The starting design is a 65-residue minibinder against a bacterial DUF86 domain-containing protein.

Target: MQLNVDKLLLDVVSACEDMLAFHEGITFDAFLQDKMLQLATERQFEIIGEAIARLSRIDDVRLQKNIPEYRNIIGFRNVIAHGYDVIDQAVLWDFAAHKVPDLLVRVKSYN

Starting design: MENRFIEILRELVEKGYDAESFKEKYSPDIIDVLSWYVDAVSKEELEKEFGKEGTERIRKVLKEA

In silico complex, binder last:
């Protein structure tokens, strides 16, 4: 149980750190012109959401305490994975720029 | 405003959805993401777009849905 939790938390940390690295020095306009970066960003959110979904099945109480927005994160992965045409690239950018740094802090301090 | 989420929020305000009627139209996944988006947008920006009452309706419906 705890080893599985630690693995999932490390998966989230790794994906968040990769996301921050991918976006280093990238402007919003550059993001909008870079299809490969857009797809890589979507992929990282899928990885994050899958890890959080698995964590929710084995450590729900601590997950809700540490990451109260976890359902929103899972929902975003589901929207991406199912190919809904509702994901605006400006929204994708905003989540990567503002939600991912906060998530990384919360996962690193998970208790 | 060309953002699809802003279009959905405008529909919510203009048609006067409550949580029950909103859930009938939009999936739980979309509602969850919309809530996450609303948290990312400042209250001031929401009020500029939807007014104070519109913003309060948005927040209430998304919390209850």

The binder's third helix forms most of the interface. Its Trp36 lies among target Glu69, Asn72, Ile73, Phe76, Phe95 and Lys99, with binder Asp29, Asp32, Val33 and Tyr37 touching nearby. From the first helix, Arg4 and Phe5 reach target Val86. All structures and binding effects here are computed, not measured, and may be mistaken. Each round changes the parent, the best binder so far.

## Round 1

D29F/Y37F/A40Q alters the third helix. Asp29 hydrogen-bonds to target Asn78, Tyr37 rests on target Val91 and Phe95, and Ala40 grazes the surface. Following these changes, the binder is predicted to bind far more weakly. No reliable pose emerges. Losing the Asp29 hydrogen bond may contribute, but the changes cannot be separated.

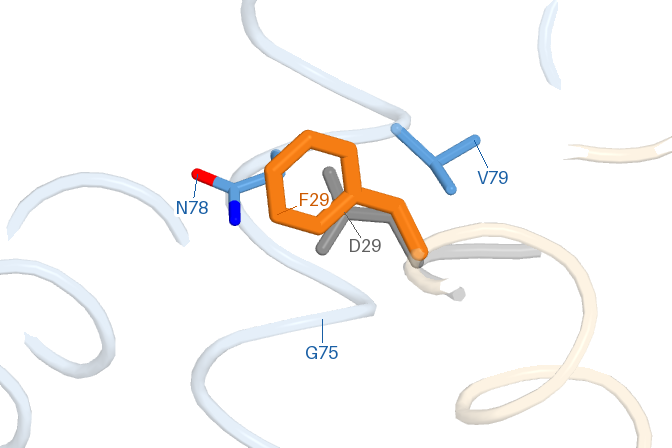
D29F near target Gly75, Asn78 and Val79, with the old side chain gray, the new one orange and target residues blue. Here and below, any dashes link polar atoms that lie close in one sampled model; some don't hold up in repeat predictions, and the text doesn't count them.

## Round 2

V33A trims a side chain lying against target Gly75 and Phe76. Compared with the parent, it produces about equivalent predicted binding and is not kept. Alanine still reaches Phe76. Binder Trp36 gains contact with target Phe45 but loses its hydrogen bond to target Glu69, one of several shifts that may cancel.

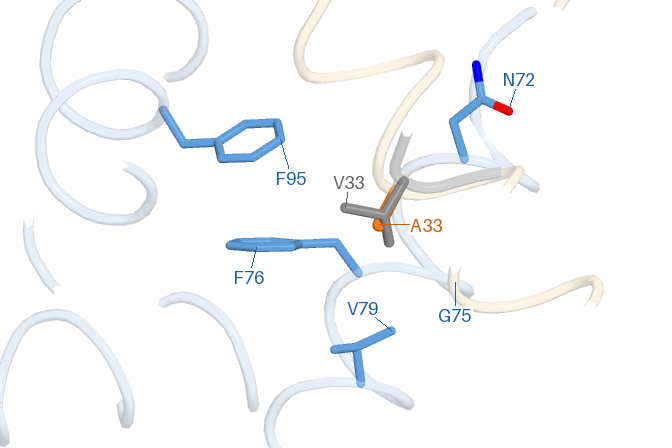
V33A with target Asn72, Gly75, Phe76, Val79 and Phe95.

## Round 3

R4A removes a long, charged side chain that touches target Val86. The predicted consequence for complex formation is negligible, and the parent stays. Alanine keeps the contact, suggesting that arginine's charged tip contributes little.

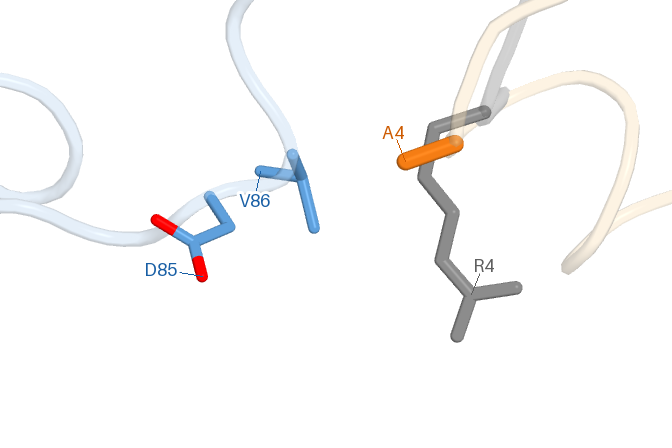
R4A beside target Asp85 and Val86.

## Round 4

W36I replaces the indole that hydrogen-bonds to target Glu69 and contacts target Ile73, Phe76 and Phe95. Predicted affinity is greatly reduced. The variant cannot be placed with confidence. Isoleucine is hydrophobic too, but probably too small to cover the surface that the flat rings span.

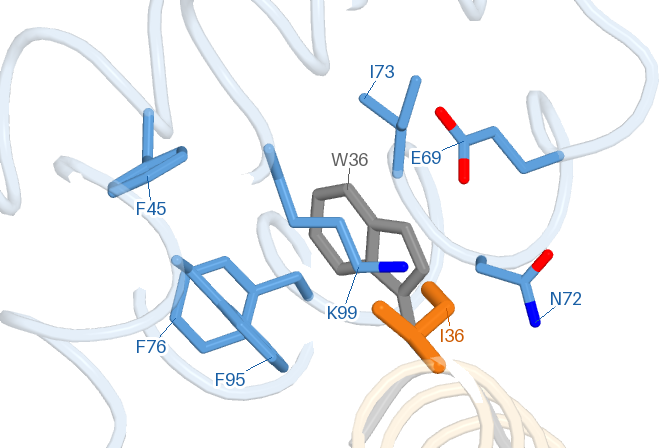
W36I overlaid on the parent's pose, among target Phe45, Ile73, Phe76 and Phe95.

## Round 5

R4Y/D29Q changes the residues touching target Val86 and Asn78, respectively. In predicted binding, the advantage goes heavily to the parent. The variant's placement is uncertain. Glutamine may be too long to reproduce aspartate's hydrogen bond, though the tyrosine could also be responsible.

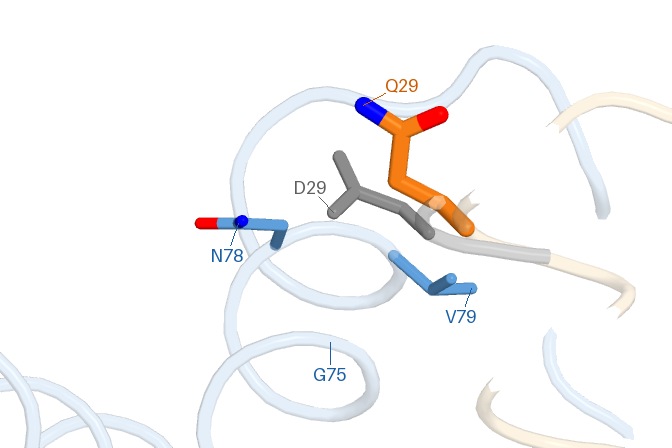
D29Q with target Gly75, Asn78 and Val79.

## Round 6

In R4K/D32Y/V41I, the original Arg4 touches target Val86, Asp32 has a backbone hydrogen bond with target Asn72, and Val41 makes no lasting contact. The modelled complex is more stable, and this variant becomes the parent. Lys4 and Tyr32 preserve those interactions, while Ile41 has no steady partner. The tyrosine also lies against target Arg71, a plausible benefit because aromatic rings pair well with arginine, but its contribution is not isolated.

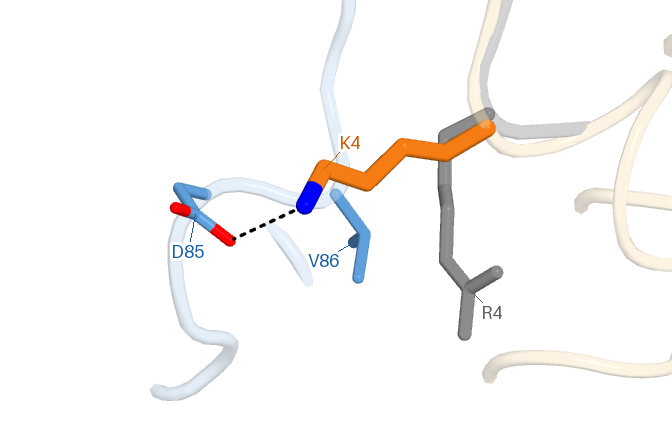
R4K next to target Asp85 and Val86.

## Round 7

N3S shortens a loop residue that brushes target Asp88 and Val91. The binder is predicted to bind about as strongly as before, so the parent stays. Serine only skims Asp88, and apparently neither side chain contributes much here.

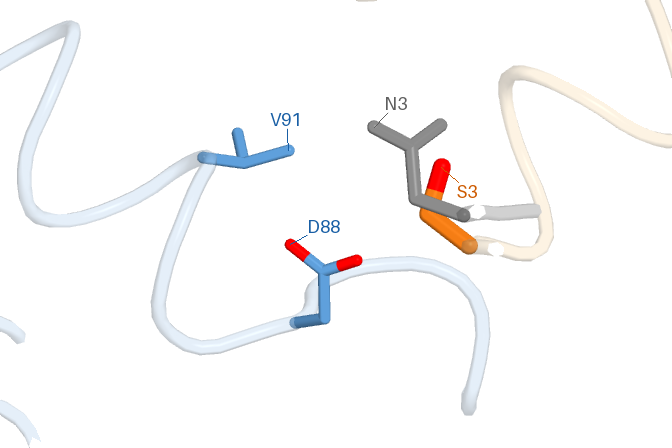
N3S near target Asp88 and Val91.

## Round 8

V33A returns, in a parent whose valine contacts target Gly75, Phe76 and Phe95. It produces tighter predicted binding and is carried forward. Alanine retains only Phe76, but binder Trp36 reaches target Phe45, Tyr32 settles against target Asn72, and Lys4 gains a backbone hydrogen bond with target Asp88. The smaller residue may let the helix reseat, a benefit that, given round 2, seems to depend on the surrounding sequence.

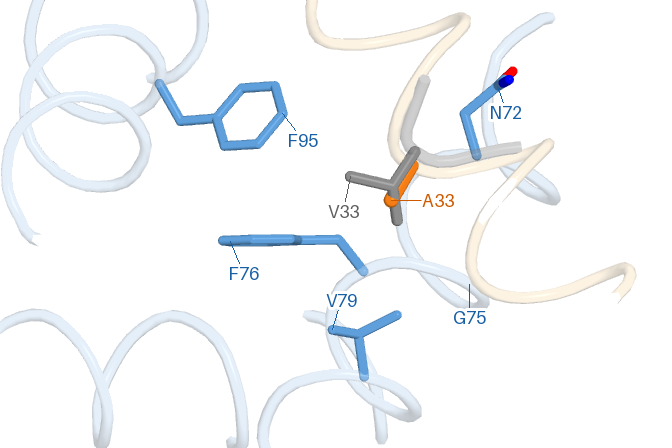
V33A amid target Gly75, Phe76 and Phe95.

## Round 9

P28Q/Y32F/K63A changes Tyr32, which lies on target Arg71 and Asn72, and two residues without steady target contacts. The predicted consequence is a gain in binding, making this the new parent. Phe32 touches the same residues without the backbone hydrogen bond, so the hydroxyl appears dispensable. Binder Ile8 now meets target Val86. Replacing proline might also steady the third helix, but no single change can be credited.

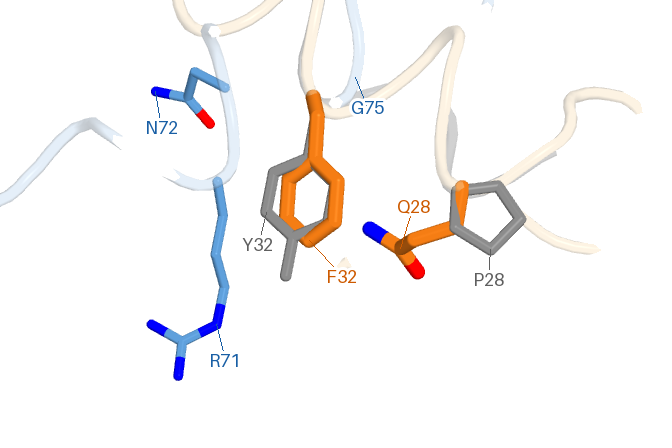
Y32F and P28Q with target Arg71, Asn72 and Gly75.

## Round 10

N3S is tried with Asn3 now resting on target Val91. Predicted affinity is reduced, and asparagine stays. Serine only grazes target Asp88, Ala90 and Val91, so in this parent the shorter side chain seems to give up a useful contact.

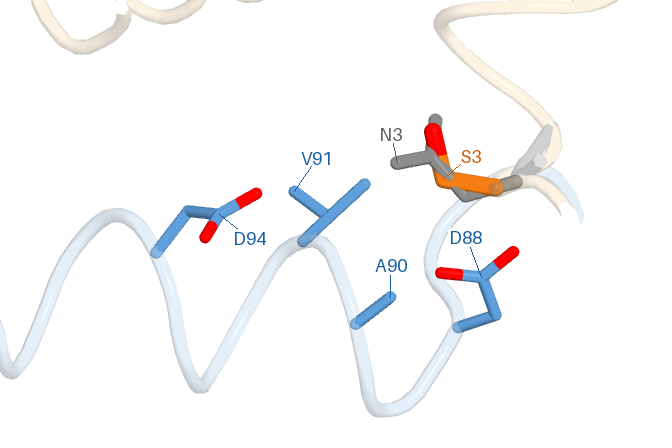
N3S with target Asp88, Ala90, Val91 and Asp94.

## Round 11

K4H/D29Y replaces Lys4, which contacts target Val86 and Asp88, and Asp29, which hydrogen-bonds to target Asn78. Predicted binding favors the parent. His4 adds a hydrogen bond to Asp88, and Tyr29 extends to target His82. However, the bonds from position 29 to Asn78 and from binder Tyr37 to target Asp94 disappear, perhaps outweighing those additions.

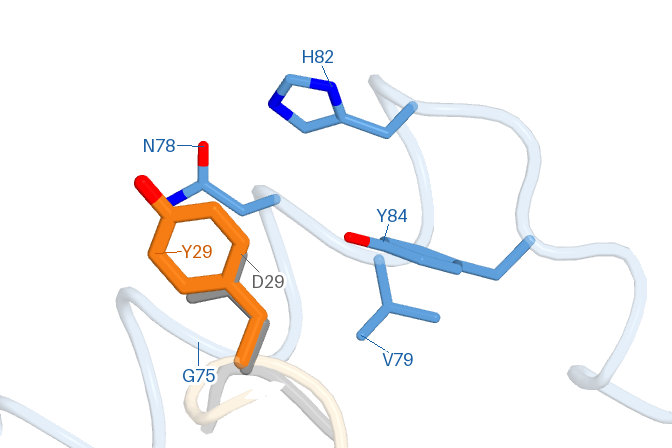
D29Y near target Gly75, Asn78, Val79, His82 and Tyr84.

## Round 12

S42G alters the loop after the third helix, where serine has no steady target contact. The modelled complex is more stable, and the change is kept. Glycine makes no lasting contact either, though binder Lys4 gains a hydrogen bond to the backbone of target Asp85. Glycine may ease the turn, but the contacts offer no direct explanation.

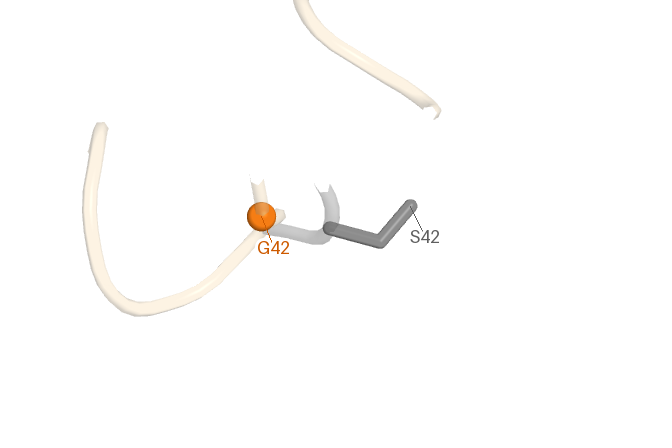
S42G, with no target residue close enough to be drawn.

## Round 13

D29S shortens and neutralizes the side chain that meets target Gly75 and Asn78. The binder is predicted to bind much more weakly. Serine touches Gly75 but loses Asn78, and binder Lys4 loses its bond to target Asp85. This lone change suggests that aspartate's length and carboxylate suit it to accepting a hydrogen bond from Asn78.

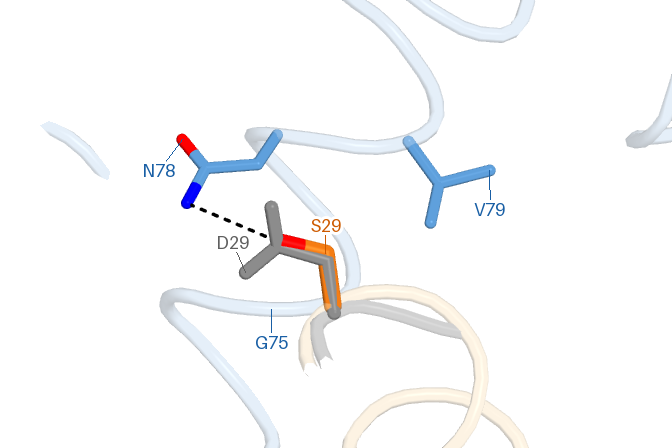
D29S beside target Gly75, Asn78 and Val79.

## Round 14

K4N/I8L/W36N changes Lys4 and Ile8, both against target Val86, and Trp36, which spans target Phe45, Ile73, Phe76 and Phe95. It produces far looser predicted binding. No dependable binding mode is found. Given round 4, losing the indole could suffice, although the other changes may contribute.

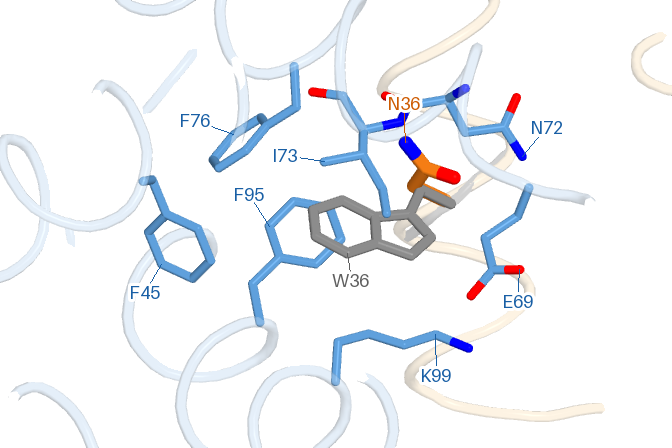
W36N superimposed on the parent's pose, among target Phe45, Ile73, Phe76 and Phe95.

## Round 15

I30T/K43I/I58V changes Ile30, which touches target Val86, and two residues lacking steady contacts. The predicted consequence for binding is minimal, and the parent stays. Thr30 merely brushes target Val79, suggesting that isoleucine's contact is not essential.

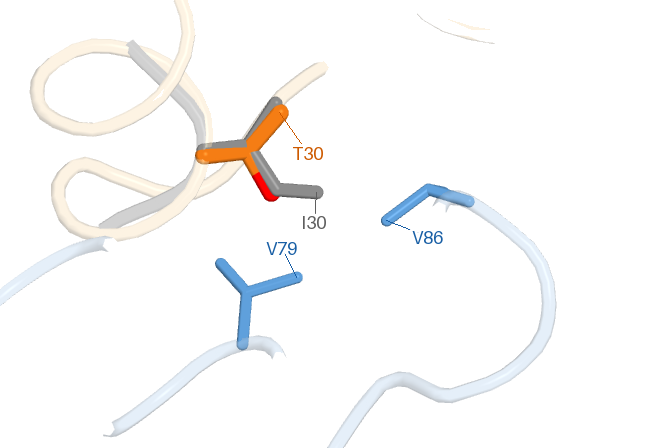
I30T near target Val79 and Val86.

## Round 16

I30L/S35L replaces the same isoleucine on target Val86 and a serine that skims target Asn72. Predicted affinity is essentially unchanged, so neither change is kept. Leu30 shifts to target Val79, perhaps trading one hydrophobic contact for another, while Leu35 remains peripheral.

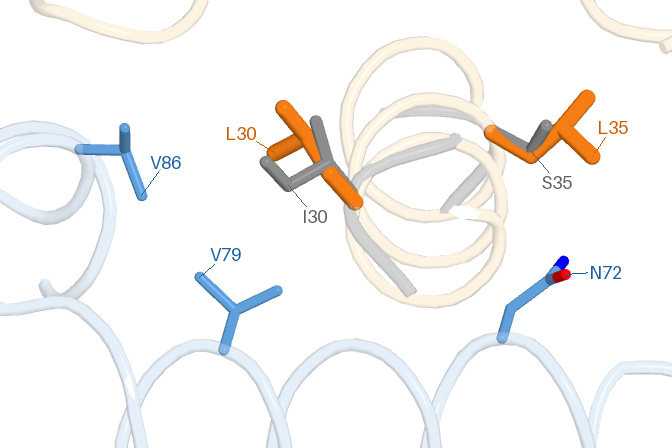
I30L and S35L with target Asn72, Val79 and Val86.

## Round 17

N3S/L9F changes Asn3, against target Val91, and Leu9, which has no steady target contact. In predicted binding, the advantage goes to the variant, which is kept. Ser3 contacts target Ala90 and Val91, and binder Met1 now lies on target Phe28, Leu32 and Asp88. Phe9 makes no lasting contact but may reposition the binder's N-terminus. N3S alone never helped, so the gain plausibly involves L9F, which is not tested separately.

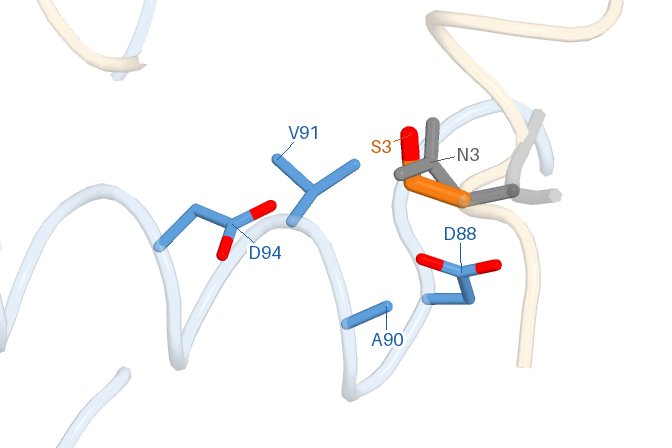
N3S among target Asp88, Ala90, Val91 and Asp94.

## The final design and what the target favors

The round 17 variant is the best overall, with a confidently modelled interface and much stronger predicted binding than the start. It carries N3S/R4K/L9F/P28Q/D32F/V33A/V41I/S42G/K63A.

Final design: MESKFIEIFRELVEKGYDAESFKEKYSQDIIFALSWYVDAIGKEELEKEFGKEGTERIRKVLAEA

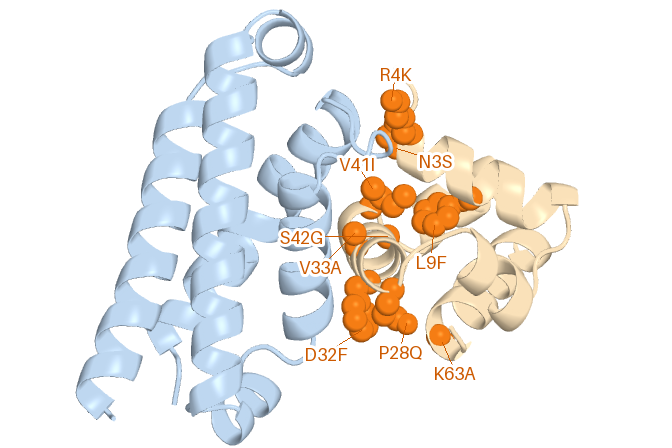
The final complex, with the target pale blue, the binder pale orange and side chains that differ from the start as orange spheres.

The predictions favor two anchors on the binder's third helix: tryptophan at 36, covering target Phe45, Ile73, Phe76 and Phe95, and aspartate at 29, hydrogen-bonded to target Asn78. Between them, alanine at 33 suits target Phe76 once neighboring changes are present. An aromatic ring at 32, against target Arg71, accompanies predicted gains, as does glycine in the loop at 42.

Binder Phe5 and Tyr37 cover the hydrophobic patch around target Val91 and Phe95, although neither is changed alone. Lys4 offers hydrogen bonds to the target loop at Asp85 and Asp88, but alanine there is tolerated in the starting design. Position 30 appears permissive, and serine at 3 depends on context. Above all, the predictions argue against shrinking Trp36 or replacing Asp29, since every variant that does either is expected to bind more weakly.